The target is a bacterial YCII-related domain-containing protein.

Target sequence: MEYYILKYKPISTYLEERGKYRNEHLKLAEIAAEDGSLVLGGAMEDPADEALLVFRAESKEAVKSFAENDPYVQNGLIEKWEVRKWNVVIGSCFDG

Starting antibody Fv, with heavy and light chains each numbered sequentially: VH: EVTLKESGPALVKPTQTLTLTCTFSGFSLATEPGRFGWIRQPPGKALEWLANINWKDRKRYNPSLKNRLTISKDTSKNQVVLTMTNMDPVDTATYYCARSEMEAPSVWGQGTMVTVSS VL: DIQMTQSPSSLSASVGDRVTITCLASEDVYNFLAWYQQKPGKAPKLLIYAANVLRSGVPSRFSGSGSGTDYTLTISSLQPEDFATYYCQQGGKKSTTFGGGTKVEIK

Modelled complex:
């Protein structure tokens, strides 16, 4: 198991448009969170121009699959997204 | 590397309660996220999910067996425990424990055969 | 209550054949769909999860596809070691459901 960052760049109208897809988006995120795959997820504030989702997964492909099946991505609310492996060395949720 | 080992009785009489224990090695139930569960397979038949529990003690049960199943963790022993009441010969099966990733059981124990007969 | 219909229930094929197994869910499973291989006397082995993600160490001749309710496992060139029973499994609901299995026999 390795750590990955999924970074979203939302469109400028994201906060106005997300309501239609938010229930399904949160449902997918909760499923991934319940087995520990999604560690943390959230959007920046002022502006909400970036979101970070921290994953613990076997591979980068598992995280890409989450993004590809996210209703936010499928419905054009995310301008671009990227997955990078994150070499975690320290943190209160990290046991080494 | 993570390994799982099932333990429990090989033979149970009808109406008795079955208790199965899954012991984890290479993984800490106390400190590491995950979802852990039980799946059974009657001889020559398909796989059937029974229950699972996550690291925060949120539990899910197969609806057709819900009244007969209890799943729990004992983090001090690094174990997940399944209890199944009112055993019947149709419950004869190999019982597996597994750890899931992205809602897929990914690491499986070798399984333990449980026979229910008089 | 989700039902998973897996087809065919069995098939015979030759080494080198392309083999396709399908799994139909009664409801959308949001691509939380996995495929397993099981050989007699052994625990199931995860091949593919999240519909199309190949598990580390699984040969590239295995692939998964589909979305919504319709999913497919493909073996692009069947090998002698692929003789086994295959199961699909959904995890996109509050329950976990396995398909009925597909026995692949080599001619």

All structures and changes in binding described here are computed predictions, unconfirmed by experiment.

## Mutant 1: light Arg55Tyr

With light Arg55Tyr in CDR-L2, the antibody is predicted to bind more weakly than the starting design. The arginine forms a salt bridge with target Glu58, which neutral tyrosine cannot do. The mutant has no reliable pose, so the lost charge is only a likely cause. The starting design remains the template, the best design so far.

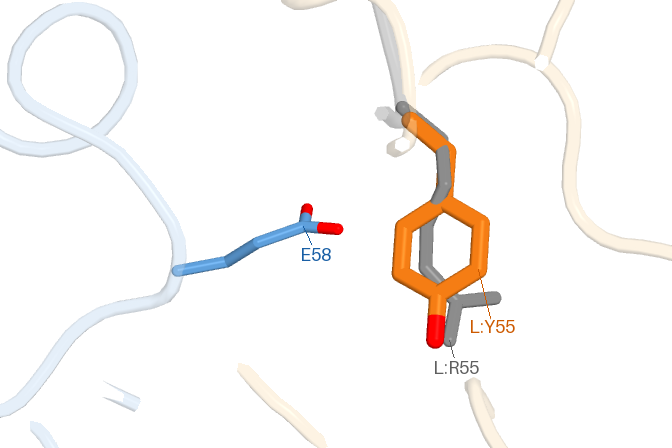
Light Arg55Tyr beside target Glu58, with the old side chain gray, the new one orange and the target blue. Each close-up shows one of several predicted models, with close polar atoms joined by dashes; some don't hold up in repeat predictions, and the text doesn't count them.

## Mutant 2: light Asn31Asp

Predicted affinity falls with light Asn31Asp in CDR-L1. The asparagine rests against target Asn69 and hydrogen-bonds to it. Aspartate is similar in shape but adds a charge and lacks the amide donor, which may spoil this pairing, although the mutant's placement is uncertain. The template keeps asparagine.

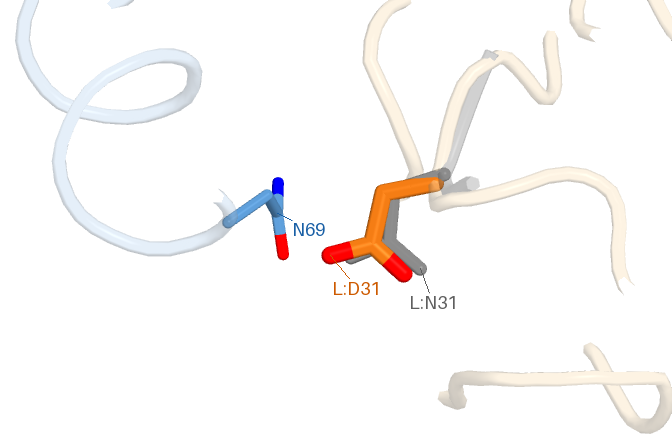
Light Asn31Asp near target Asn69, overlaid on the template's pose.

## Mutant 3: heavy Ser100Arg/light Val53Leu

Heavy Ser100Arg/light Val53Leu underperforms in silico and is discarded. Heavy Ser100 in CDR-H3 only grazes target Asp35, while light Val53 in CDR-L2 lies against target Glu61 and Ala62. Both replacements add bulk and might crowd the interface, but there is no dependable structure, and neither is tested alone.

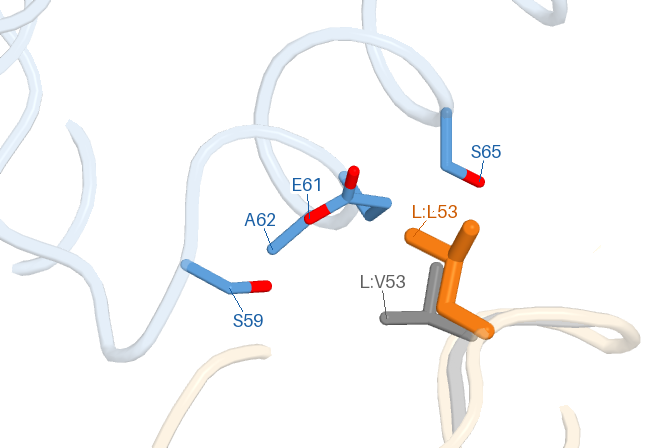
Light Val53Leu on the template's pose, with target Ser59, Glu61, Ala62 and Ser65.

## Mutant 4: heavy Pro33Gly

Heavy Pro33Gly, in CDR-H1, is expected to reduce affinity. The proline makes only marginal contact with target Asp35, Gly36 and Arg56, and the mutant cannot be placed reliably, so contacts explain little. Glycine may loosen a loop that proline holds in shape. Proline stays.

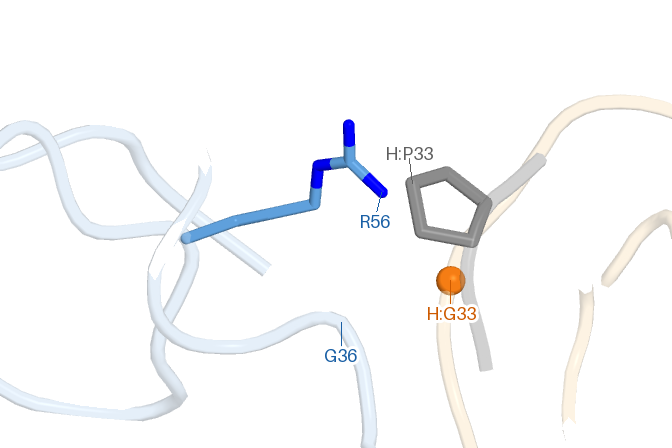
Heavy Pro33Gly with target Gly36 and Arg56.

## Mutant 5: heavy Glu103Lys/light Val53Ser

The modelled interaction gets weaker with heavy Glu103Lys/light Val53Ser. Heavy Glu103 in CDR-H3 touches target Ile31 and hydrogen-bonds through its backbone to target Asp35, despite their like charges. Lysine removes that mismatch, while serine offers less nonpolar surface to target Glu61 and Ala62. Their effects cannot be separated, no convincing pose emerges, and neither is kept.

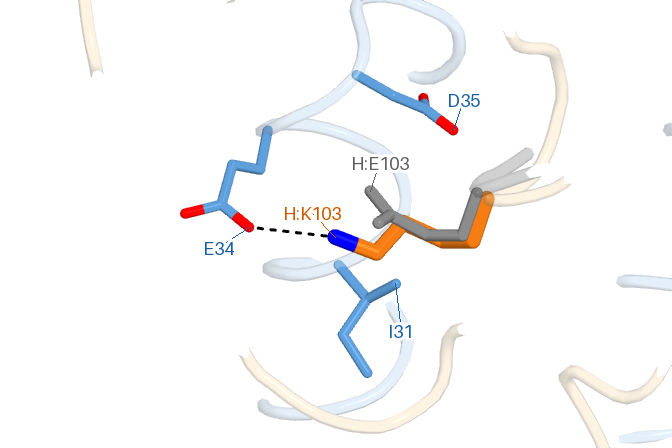
Heavy Glu103Lys with target Ile31, Glu34 and Asp35.

## Mutant 6: heavy Met102Phe

The CDR-H3 mutant heavy Met102Phe is predicted to bind far more tightly and becomes the template. Like methionine, phenylalanine lies against target Ser37 and makes backbone hydrogen bonds to target Asp35 and Ser37. It also reaches target Phe55, Ala57 and Ala62, suggesting that the rigid ring fills a hydrophobic recess that methionine leaves partly empty.

Elsewhere, heavy Gly34 gains a backbone hydrogen bond with target Asp35, while heavy Trp55 and light Tyr30 lose some packing.

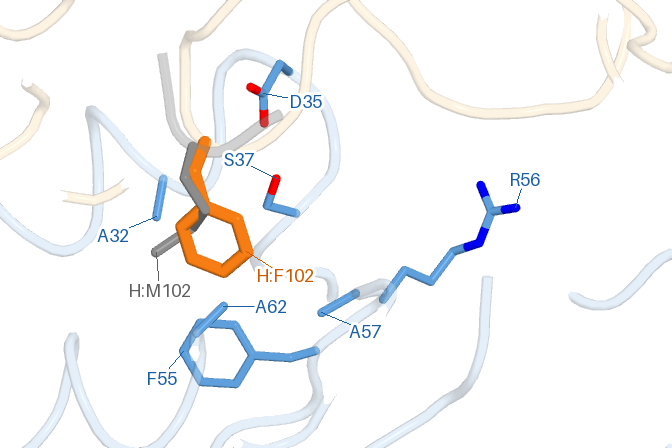
Heavy Met102Phe among target residues including Asp35, Ser37, Phe55, Ala57 and Ala62.

## Mutant 7: heavy Arg35Lys

Predicted affinity rises with heavy Arg35Lys in CDR-H1, and the replacement is carried forward. Both side chains form a salt bridge with target Glu34 and lie against it and target Asp35. Heavy Glu32 actually loses its salt bridge to target Arg56, and heavy Gly34 its new hydrogen bond, so the contacts do not explain the gain.

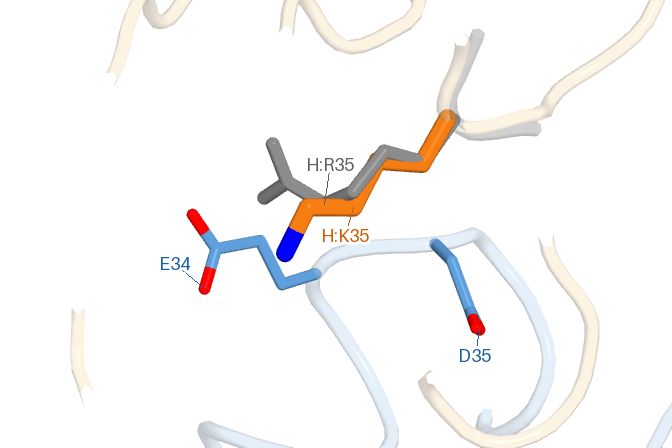
Heavy Arg35Lys beside target Glu34 and Asp35.

## Mutant 8: heavy Phe102Arg/light Val53Tyr

Heavy Phe102Arg/light Val53Tyr underperforms severely in silico, leaving the template unchanged. Arginine would bring a charge to the nonpolar patch around target Phe55, and tyrosine would need more room than valine beside target Glu61 and Ala62. Either could be costly, and the mutant yields no trustworthy pose to distinguish them.

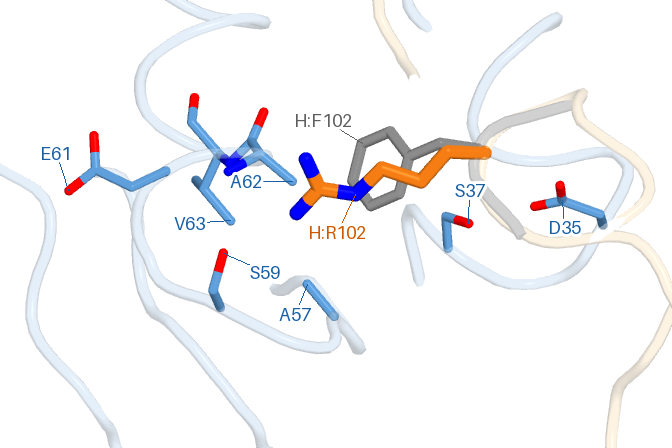
Heavy Phe102Arg superimposed on the template's pose, near target Asp35, Ser37, Ala57 and Ala62.

## Mutant 9: light Arg55Lys

Light Arg55Lys leaves predicted affinity essentially unchanged, and the template retains arginine. Lysine preserves the salt bridge to target Glu58 and also packs against it. Taken with the tyrosine in mutant 1, this suggests that positive charge matters more here than the particular group carrying it.

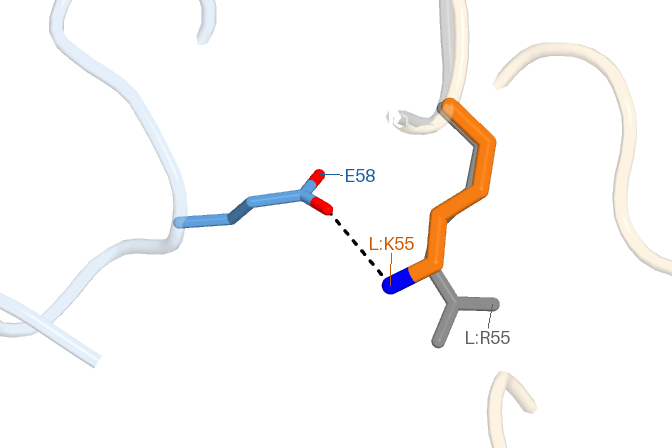
Light Arg55Lys beside target Glu58.

## Mutant 10: heavy Glu101His/light Tyr30Arg

Heavy Glu101His/light Tyr30Arg outperforms the template in silico and takes its place. In CDR-H3, heavy Glu101 contacts target Met1. Histidine keeps that contact, adds packing against target Ala57 and Glu58, and hydrogen-bonds to the latter's backbone, with no negative charge to oppose it.

In CDR-L1, light Tyr30 rests on target Lys27. Arginine sits near that like charge but gains a salt bridge to target Glu24 and a backbone hydrogen bond to target Asn69. Both replacements look plausible, and neither can be credited alone.

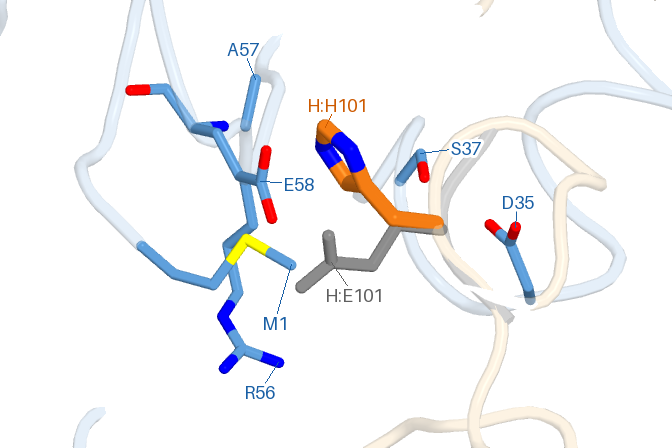
Heavy Glu101His among target residues including Met1, Ala57 and Glu58.

## Mutant 11: heavy Asn54Arg/His101Glu

Predicted affinity falls sharply with heavy Asn54Arg/His101Glu, and both replacements are dropped. Heavy Asn54 in CDR-H2 hydrogen-bonds to the backbone of target Glu34, where arginine may be too long. The reversion removes the histidine that engages target Glu58 and returns an acid to its vicinity. With the pose unresolved, either or both may be responsible.

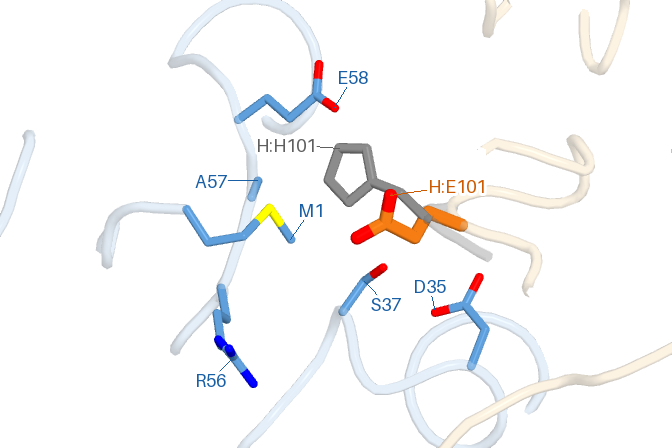
Heavy His101Glu among target residues including Met1, Ala57 and Glu58.

## Mutant 12: light Phe32Met

Light Phe32Met, in CDR-L1, is expected to reduce affinity. Phenylalanine covers Leu28, Ile31 and Ala32 on a target helix, whereas methionine no longer reaches the alanine. Heavy His101 also loses its hold on target Glu58, though hydrogen bonds appear elsewhere. The broad ring probably suits this nonpolar face better, and it stays.

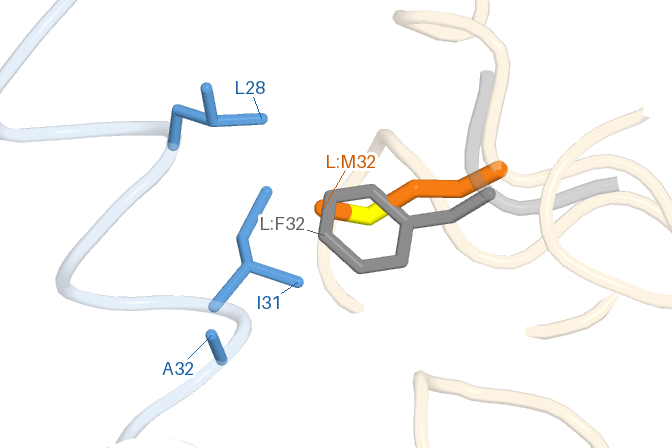
Light Phe32Met with target Leu28, Ile31 and Ala32.

## Mutant 13: light Tyr49Trp

The modelled interaction gets much weaker with the framework replacement light Tyr49Trp. Tyrosine sits against target Ala62, but tryptophan contacts target Glu58 instead, and heavy His101 loses its packing and hydrogen bond there. The larger ring appears to disturb the fit of CDR-H3, outweighing new polar contacts elsewhere. Tyrosine is retained.

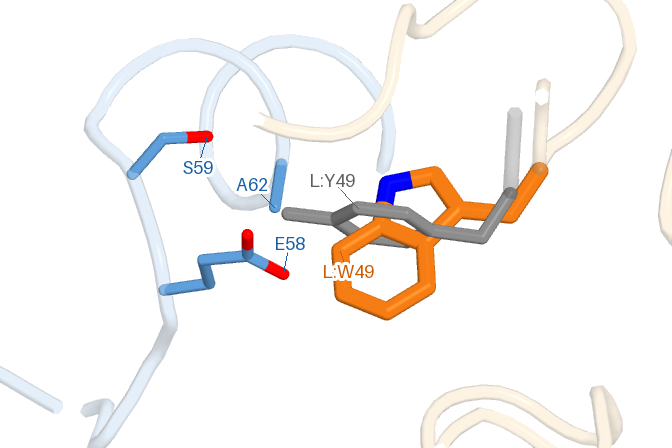
Light Tyr49Trp with target Glu58, Ser59 and Ala62.

## Mutant 14: heavy Asn54Tyr

The heavy Asn54Tyr mutant is predicted to bind far more weakly and is set aside. Tyrosine packs against target Glu34 but loses the asparagine's hydrogen bond to its backbone, and neighboring heavy Trp55 loses packing with target Asp35 and Gly36. The site seems to favor a small polar residue, consistent with mutant 11.

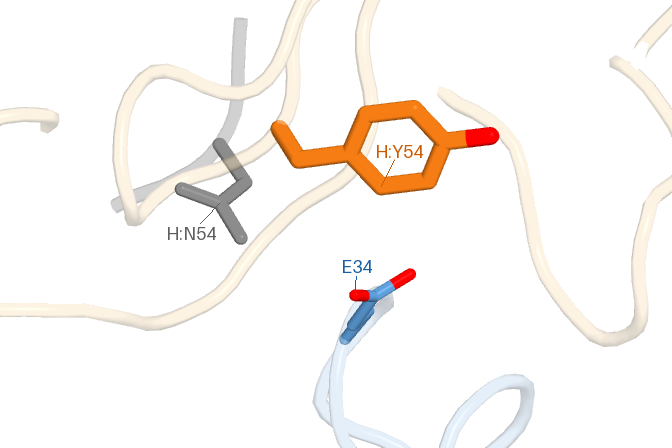
Heavy Asn54Tyr beside target Glu34.

## Mutant 15: light Gly92Leu

Light Gly92Leu, in CDR-L3, underperforms in silico. Leucine, like glycine, only brushes target Ile31, while heavy His101 loses its contacts with target Ala57 and Glu58. The added bulk may alter the loop or shift the fit without supplying useful packing. The template keeps glycine.

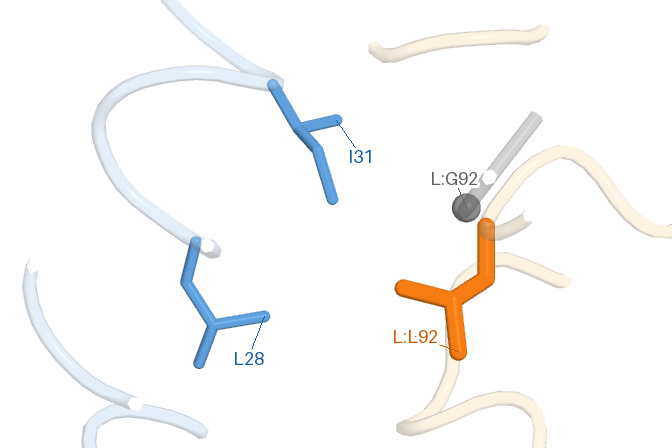
Light Gly92Leu with target Leu28 and Ile31.

## Mutant 16: heavy Glu103Gln

Heavy Glu103Gln is expected to enhance affinity and is adopted. Glutamate holds a negative charge close to target Asp35. Glutamine, similar in size but neutral, retains the packing against target Ile31 and its own backbone hydrogen bond to target Asp35, while its amide bonds to the aspartate's side chain and the isoleucine's backbone. Trading repulsion for hydrogen bonding probably outweighs the loss of the salt bridge between heavy Arg58 and target Glu34.

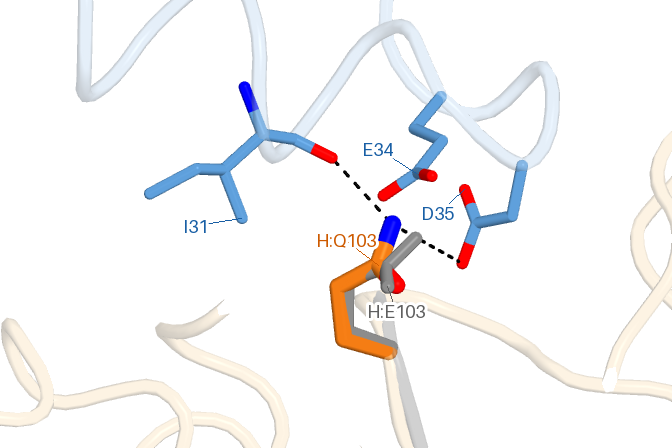
Heavy Glu103Gln with target Ile31, Glu34 and Asp35.

## The resulting design

The best design combines heavy Arg35Lys/Glu101His/Met102Phe/Glu103Gln with light Tyr30Arg. It is predicted to bind far more tightly than the starting antibody, and its interface is modelled with confidence.

Final sequence: VH: EVTLKESGPALVKPTQTLTLTCTFSGFSLATEPGKFGWIRQPPGKALEWLANINWKDRKRYNPSLKNRLTISKDTSKNQVVLTMTNMDPVDTATYYCARSHFQAPSVWGQGTMVTVSS VL: DIQMTQSPSSLSASVGDRVTITCLASEDVRNFLAWYQQKPGKAPKLLIYAANVLRSGVPSRFSGSGSGTDYTLTISSLQPEDFATYYCQQGGKKSTTFGGGTKVEIK

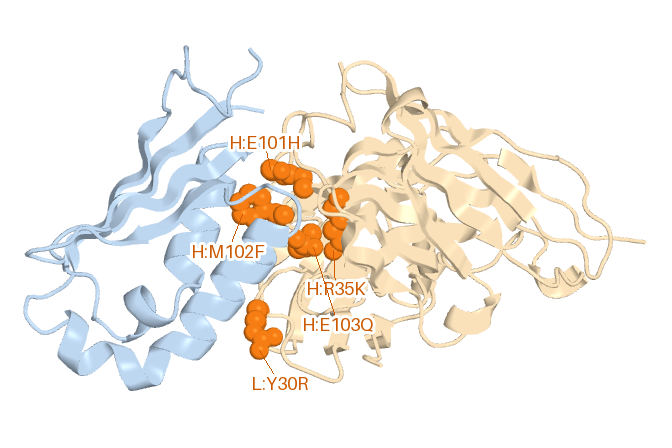
The final complex, with the target pale blue, the antibody pale orange and the side chains that differ from the start as orange spheres.

The predictions favor aromatic rings on the target's nonpolar patches: heavy Phe102 against target Phe55 and Ala62, and light Phe32 against target Leu28, Ile31 and Ala32. Around these, they favor positive side chains facing acids, with lysine at heavy 35 for target Glu34 and arginine or lysine at light 55 for target Glu58. Neutral amides suit heavy 54, heavy 103 and light 31, beside target Glu34, Asp35 and Asn69 respectively. Heavy His101 and light Arg30 are supported as a pair.

The same predictions argue against acids at heavy 103 and light 31, glycine at heavy 33, and extra bulk at heavy 54, light 49 and light 92. A charge at heavy 102 and replacements of light Val53 also look unfavorable, although that evidence comes only from double mutants.